# Fitting a nanobody to a bacterial DUF1893 protein

The target was a DUF1893 domain-containing protein from an unclassified bacterium, and the sequence used may represent just one domain.

Target sequence: MKEWQEKIDDLQQAGLTLQVEKAGRVIFASAEPMLKPLLLCLQRRRSDMAGATVIDKIVGRAAAYLCVEGKVAEVITPLASHGAQEVLQQAGIPLQAQRVVAQIMNRDNTGPCPMEQLAGQARSAEEFYQALSARIAVKQAQE

Starting nanobody (VHH) sequence: QVQLQESGGGLVQAGGSLRLSCAASGNTFSINLTGWYRQAPGKEREFVAAISREGGTLYADSVKGRFTISRDNAKNTVYLQMNSLKPEDTAVYYCASDPEEYWGQGTQVTVSS

Modelled complex:
């Protein structure tokens, strides 16, 4: 079994959605759904995230943009989208994926995930990161 | 909000065992992952182990096979069983909720040679 496939197996066995590693050590781990864990890792652990390996349950264009913004060295996932491939390839970031699909769907499988819709409107990783950060900040202030 | 309280630390000789507890209170329904971290003097905090709501586990390579993380949902408590302790395991041990949002105050573990 290839090393990156073992990392996917470990993520799934642990019930995680995100694991970030650097120099063979786990620096961030989460079981929270959606994009929140990766965004929080970028906001709170930015310097550690640079040069890290991201293992994420689902990598669409949105997650790929955040990985580019975080300057990660590698992305590993069981499921990626064509948009993720495009974003990561253009940034020169290796992607290892078990499956690639046209786009990441919402939980009802009726249309694109809302974060993928937002990412589709962005023209760069920075633009997406600013838009997402602003959306999360508004939600937190309302709580 | 969530409050986390560690307990079970202490002084033990190398080769010995300790069990740490992380008791959670407050909105514990929101906790999808509970992790243990440790920090030795002069070092950065490092990941030790984590357990998900469903019972899945992850261990740092340095503790794999020696430490076991477990949970008791009725008590809202996560345990770290530490066996075959080494002087290198000496640190303050912290529990944290996913994603590192709430932290306990820490419990000291000291392993003498």
């Amino acid at each position: 079994m290839k090393e990156w496939q073992e990392k996917i197996d470990d993520l799934q066995q642990a019930g995680l959605t995100l694991q970030v590693e650097k120099a063979g050590r786990v620096i961030f781990a989460s079981a929270e759904p959606m994009l929140k864990p990766l965004l929080l890792c970028l906001q709170r652990r930015r310097s550690d995230m640079a040069g890290a390996t991201v293992i994420d349950k689902i990598v669409g264009r949105a997650a790929a943009y955040l990985c580019v913004e975080g300057k990660v060295a590698e992305v590993i996932t069981p499921l990626a989208s064509h948009g993720a491939q495009e974003v990561l390839q253009q940034a020169g970031i290796p992607l290892q994926a078990q499956r690639v699909v046209a786009q990441i769907m919402n939980r009802d499988n009726t249309g694109p995930c809302p974060m993928e819709q937002l990412a589709g409107q962005a023209r760069s990783a920075e633009e997406f990161y600013q838009a997402l950060s602003a959306r999360i900040a508004v939600k937190q202030a309302q709580e | 909000q969530v409050q986390l309280q560690e307990s079970g630390g202490g002084l033990v000789q190398a080769g010995g065992s300790l069990r740490l507890s992380c008791a959670a209170s407050g909105n514990t329904f929101s906790i999808n992952l509970t992790g243990w971290y440790r920090q030795a003097p002069g070092k950065e905090r490092e990941f030790v182990a984590a357990i998900s709501r469903e019972g899945g586990t992850l261990y740092a390579d340095s503790v794999k096979g020696r430490f076991t993380i477990s949970r008791d949902n009725a008590k809202n408590t996560v345990y770290l069983q530490m066996n075959s302790l080494k002087p290198e395991d000496t640190a303050v041990y912290y529990c944290a909720s996913d994603p590192e949002e709430y932290w306990g105050q820490g419990t000291q573990v000291t392993v003498s040679s």

Residues are numbered sequentially along each chain, without an antibody numbering scheme. All structures and binding effects described here were inferred by computation, and none was measured.

The site centred on a target strand, R25 to S30, and the loop after it, A31 to P33. On one side lay a helix end and loop, Q13 to L16, and the strand residue Q19. On the other lay the helical residues L40, R44, R45 and D48.

The starting nanobody used all three of its binding loops, or CDRs. In CDR1, N32 and L33 covered the end of the strand, while CDR2 reached target A14 and Q19. In CDR3, D98 hydrogen-bonded to the strand end and loop, and E100 paired with target R45. From the framework, F47 rested on target V26 and E46 formed a salt bridge with target R25.

## CDR2 and CDR1 at the helix end and strand

The first design, S52K/G56L in CDR2, ranked far lower than the start. Binder S52 had hydrogen-bonded to the backbone of target A14, and G56 had grazed target Q13 and A14. The mutant had no reliable binding pose. Losing a short hydroxyl side chain and crowding the helix end were both plausible causes, but could not be separated.

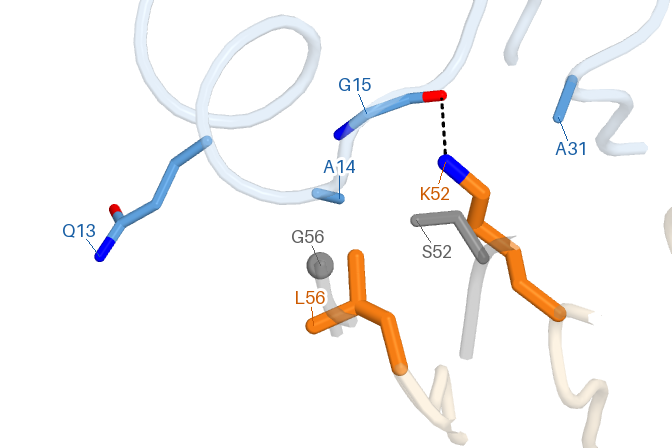
S52K/G56L near target Q13, A14 and G15, with old side chains in gray, new ones in orange and target residues in blue. These views use one predicted model apiece and draw its polar contacts as dashes; only those that persist from model to model count as bonds in the text.

G56R alone brought a predicted loss. Where glycine had made only light contact, arginine packed against target Q13 and A14 and hydrogen-bonded to the backbone of Q12. However, binder N32 lost its packing on target A31, as did binder L58 on target Q19. The new contacts may have come at the cost of shifting the rest of the nanobody.

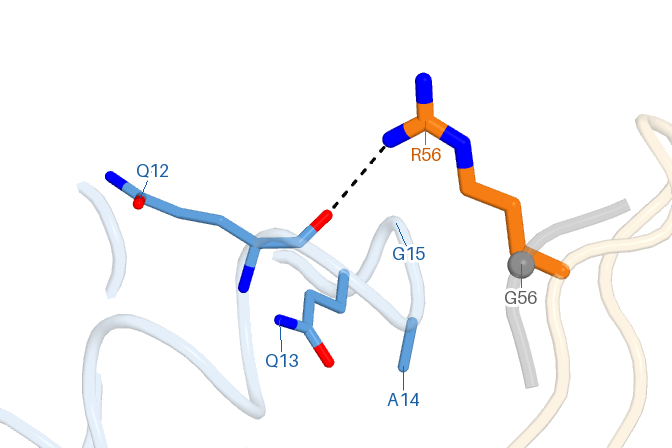
G56R beside target Q12, Q13, A14 and G15.

With L33H/L58H, the modelled interface deteriorated sharply. Binder L33 had nestled against target L16, A29 and S30, and L58 in CDR2 had lain on target Q19. The histidine version could not be placed with confidence. Polar rings probably made poor substitutes for nonpolar leucine at one or both positions.

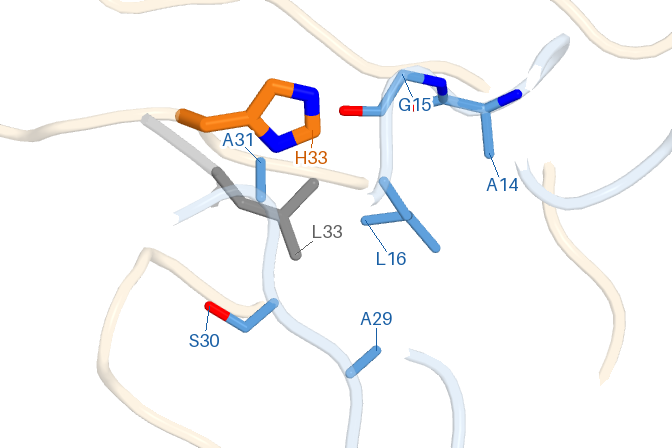
L33H among target L16, A29, S30 and A31.

S30L/L58Y produced a large predicted loss. Binder S30, in CDR1, had only brushed target E32, whereas L58 had packed against target Q19. Both side chains grew, so crowding was possible, but there was no dependable pose in which to check.

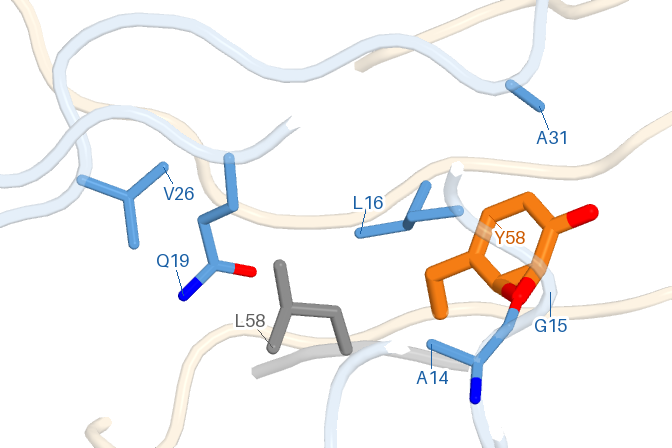
L58Y near target L16, Q19 and V26.

The CDR1 pair F29S/N32Y ranked higher and became the working design. Binder position 29 had no stable target contact before or after. At position 32, asparagine had touched target A31 and hydrogen-bonded to E32, while tyrosine gave up that bond and lay across A31, E32 and P33. Binder L33 also reached target A31, and binder E44 no longer sat near the similarly charged target D48. Broader coverage of the loop was a likely explanation, although neither mutation was tested alone.

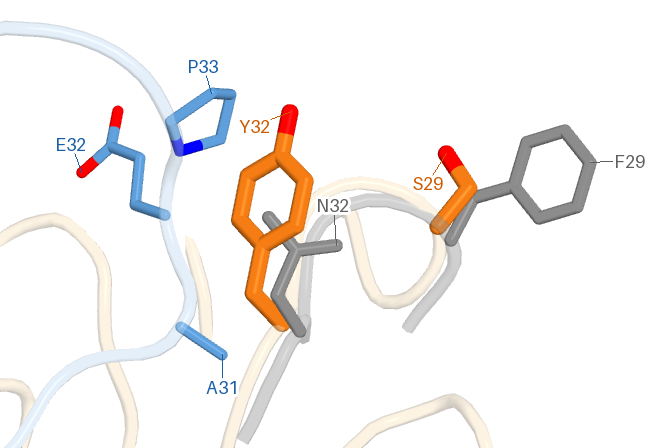
F29S/N32Y with target A31, E32 and P33.

Adding G56S caused a steep predicted loss. The glycine had skimmed target Q13 and A14, and the serine variant had no trustworthy pose. Since both small serine and large arginine had fared poorly here, bulk alone seemed an insufficient reason. CDR2 may have needed a backbone shape that glycine adopts most easily.

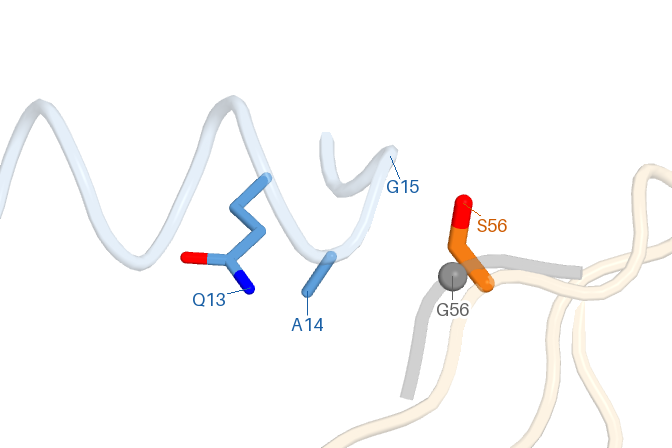
G56S beside target Q13, A14 and G15.

## CDR3 between strand and helix, with the other loops

P99G, in CDR3, improved the modelled interface and was carried forward. The proline had packed on target F28, E32 and L40 at the start, but in the working design it only grazed E32. Glycine lightly touched target F28, A29, S30 and R44. Meanwhile, binder D98 lost its packing and hydrogen bond with target S30 and its bond to the A31 backbone. These contacts did not explain the gain, though removing proline's rigid ring may have let the loop relax.

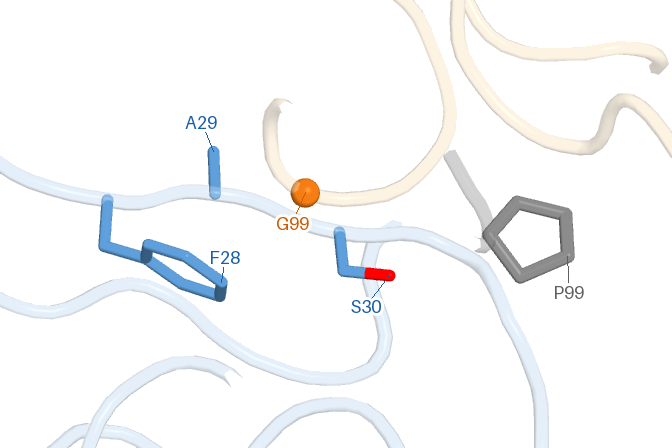
P99G near target F28, A29 and S30, with the old binder laid onto the new pose.

L58W/G99Y ranked far below the working design. Large aromatic rings replaced the leucine on target Q19 and the glycine beside the target strand, and no convincing pose emerged. Either ring might have needed more room than the site offered.

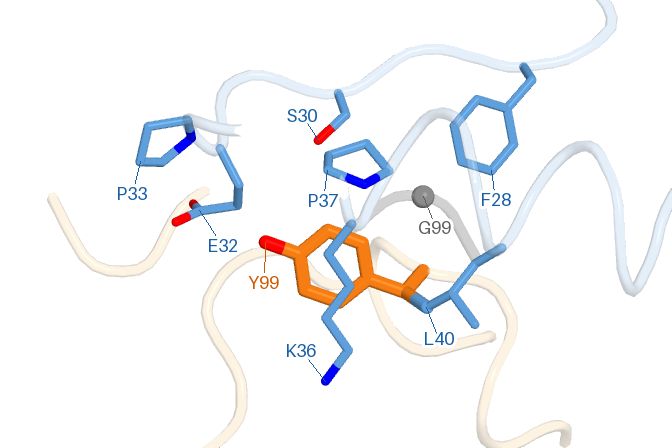
G99Y near target F28, S30, P37 and L40.

At the same positions, L58R/G99N also gave a large predicted loss. The new side chains were charged or polar, yet the nanobody's placement was again uncertain. Polarity thus seemed no remedy for disturbing leucine's fit on target Q19, glycine's close approach to the strand, or both.

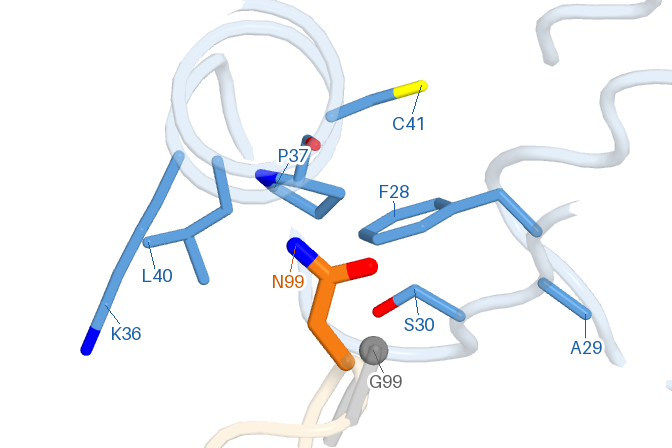
G99N near target F28, A29, S30 and L40, with the variant laid onto the earlier design's pose.

Under Y32F/G99F, the modelled interface deteriorated greatly. Binder F32 kept tyrosine's packing on target A31, E32 and P33. F99 packed against target F28 and L40, but binder E100 lost a backbone hydrogen bond to target R44. Filling this hydrophobic patch may have distorted CDR3, although the missing tyrosine hydroxyl could also have mattered.

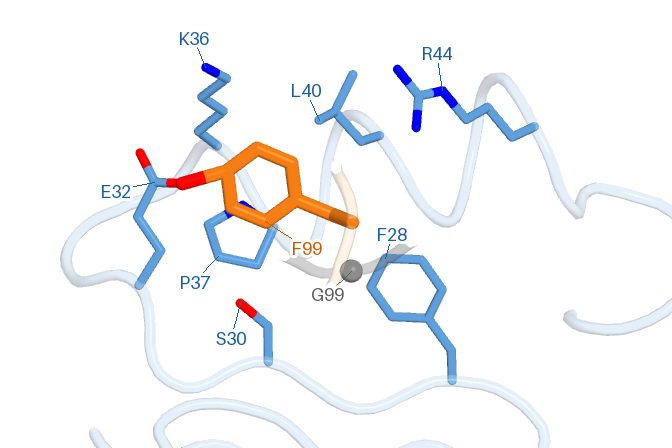
G99F with target F28, L40 and R44.

## CDR1 and CDR2 along the target's loops and strands

Y32K/E54G yielded a predicted gain, and both mutations joined the working design. Lysine covered target A31, E32 and P33 as tyrosine had, while position 54 in CDR2 made no lasting contact in either form. Binder D98 regained its contacts with target S30 and the A31 backbone, though binder L33 lost its packing on A31. Both mutations made the nanobody more positive, which may have helped near the acidic target E32. No salt bridge to the lysine appeared, however, and neither mutation could take sole credit.

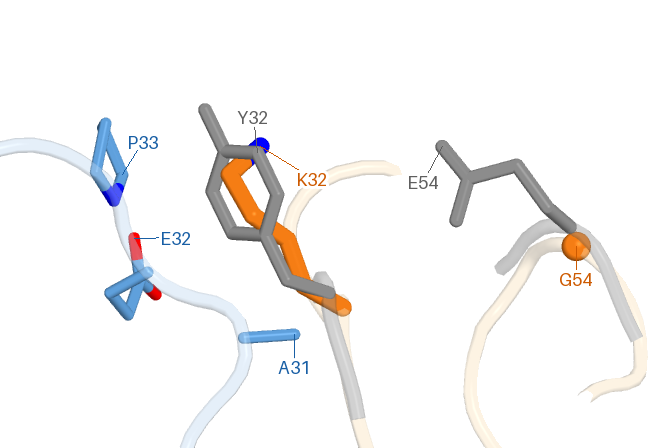
Y32K/E54G with target A31, E32 and P33.

The L58Y/E101D design ranked much lower. Binder L58 by then packed on both target Q19 and V26, whereas E101 in CDR3 scarcely reached target R44. The variant lacked a reliable pose. L58Y had now appeared in two large losses, casting suspicion on the ring, but each time another mutation accompanied it.

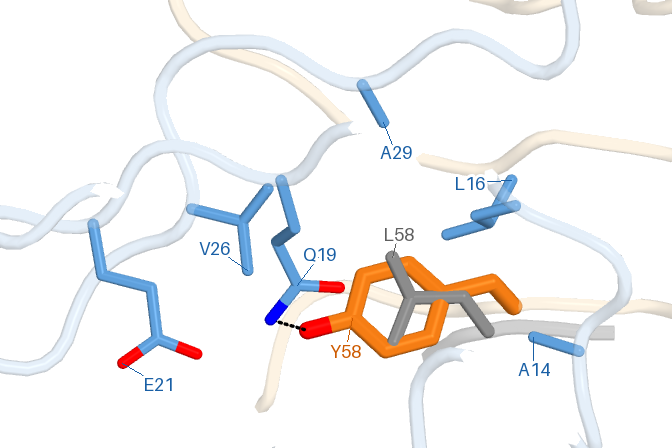
L58Y among target L16, Q19, E21 and V26.

A large predicted loss followed G56R/L58F. It replaced the glycine beside target Q13 and A14 and the leucine on target Q19 and V26, leaving the pose unresolved. G56R had already been unfavorable alone, and a flat ring in place of branched leucine may have added to the mismatch.

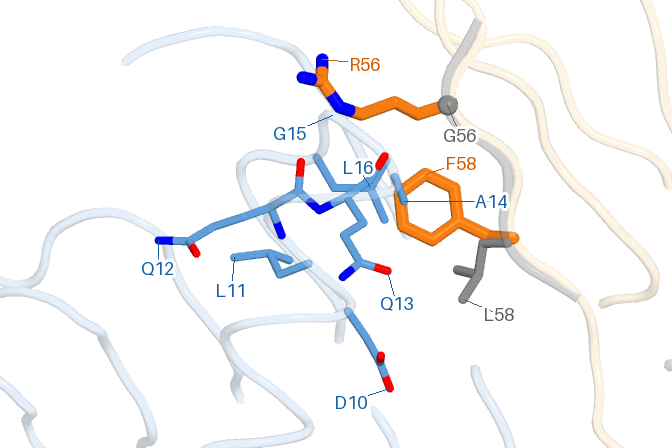
G56R/L58F near target Q12 to L16, with the variant laid onto the earlier design's pose.

L33V/T57D made the modelled interface deteriorate severely. Binder L33 had packed on target L16, A29 and S30, and T57 in CDR2 had brushed target A14. With no credible pose, the cause stayed open: valine may have been too short for the patch, or aspartate may have brought an unpaired charge to the helix end.

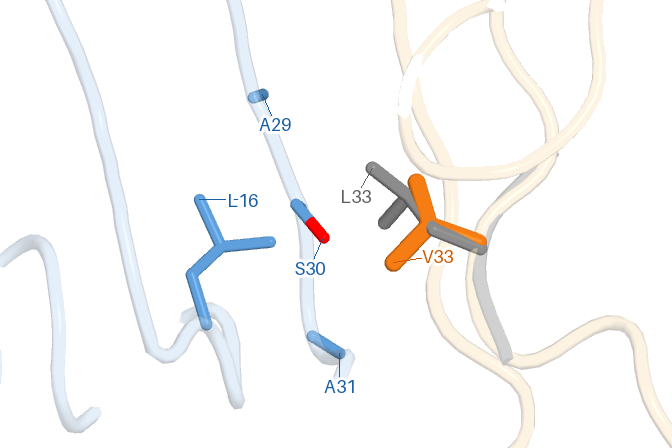
L33V facing target L16, A29, S30 and A31.

## The acidic residues of CDR3

E100G ranked far lower than the working design. The glutamate had packed against target F28 and formed a salt bridge with target R45, and glycine could do neither. Backbone hydrogen bonds appeared from binder G100 to target R44 and from binder G99 to target A29, while binder D98 lost its packing on target S30. The new bonds apparently could not replace a side chain that supplied both packing and a complementary charge.

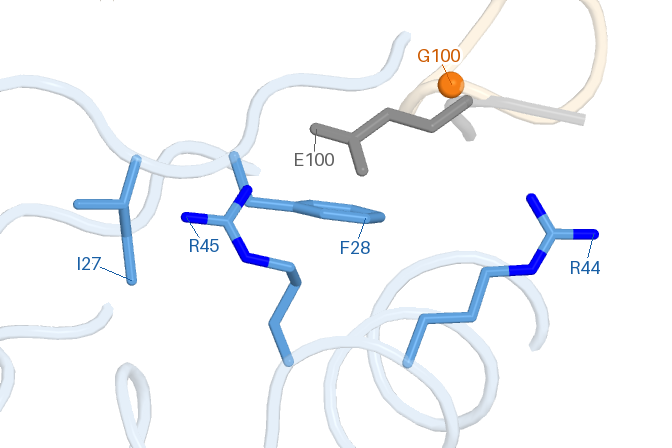
E100G with target F28, R44 and R45.

D98E led to a large predicted loss. Aspartate had hydrogen-bonded to target S30 and the backbone of A31 and E32, and had packed on S30 and E32. Glutamate, one carbon longer, kept only the packing on target E32 and the unfavorable closeness to its negative charge. An acid here seemed worthwhile only when its length allowed those hydrogen bonds.

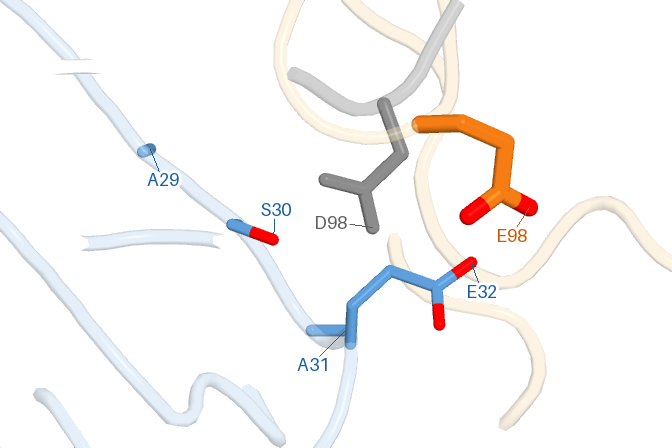
D98E beside target A29, S30, A31 and E32.

## The interface as a whole

The best design overall carried F29S/N32K/E54G/P99G. It ranked far higher than the start, and its interface was predicted with confidence.

Final sequence: QVQLQESGGGLVQAGGSLRLSCAASGNTSSIKLTGWYRQAPGKEREFVAAISRGGGTLYADSVKGRFTISRDNAKNTVYLQMNSLKPEDTAVYYCASDGEEYWGQGTQVTVSS

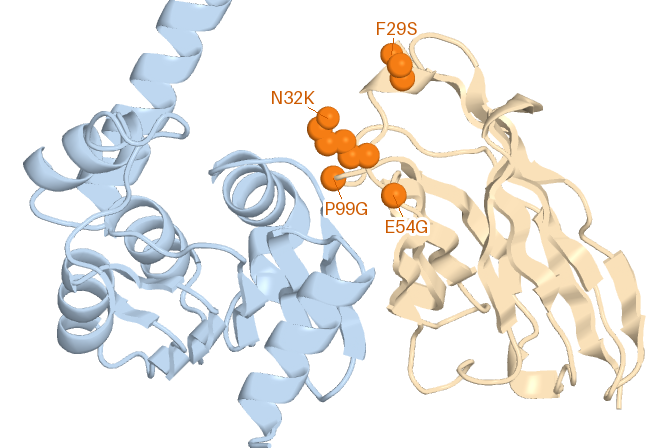
The final complex, with the target in pale blue, the binder in pale orange and side chains that differ from the start as orange spheres.

The predictions favored two acidic anchors in CDR3, each supported by a single mutation: a short aspartate at 98 to hydrogen-bond with target S30 to E32, and a glutamate at 100 to lie on target F28 and pair with target R45. They also favored keeping binder L33 on target L16, A29 and S30, binder L58 on target Q19 and V26, and binder S52 at the target A14 backbone, although that evidence came from paired mutations. At binder position 32, the higher-ranked designs had a side chain long enough to span target A31 to P33, with lysine in the best. Framework F47 remained on target V26 but was never varied, nor were binder E44 and R45, which ended near the like charges of target D48 and R45.

Glycine was preferred at binder positions 56 and 99. The predictions disfavored designs that added side chains there, put aromatic or charged residues at 58, lengthened D98 or removed the E100 side chain. Extra local contacts brought no predicted benefit when they came at the expense of these features.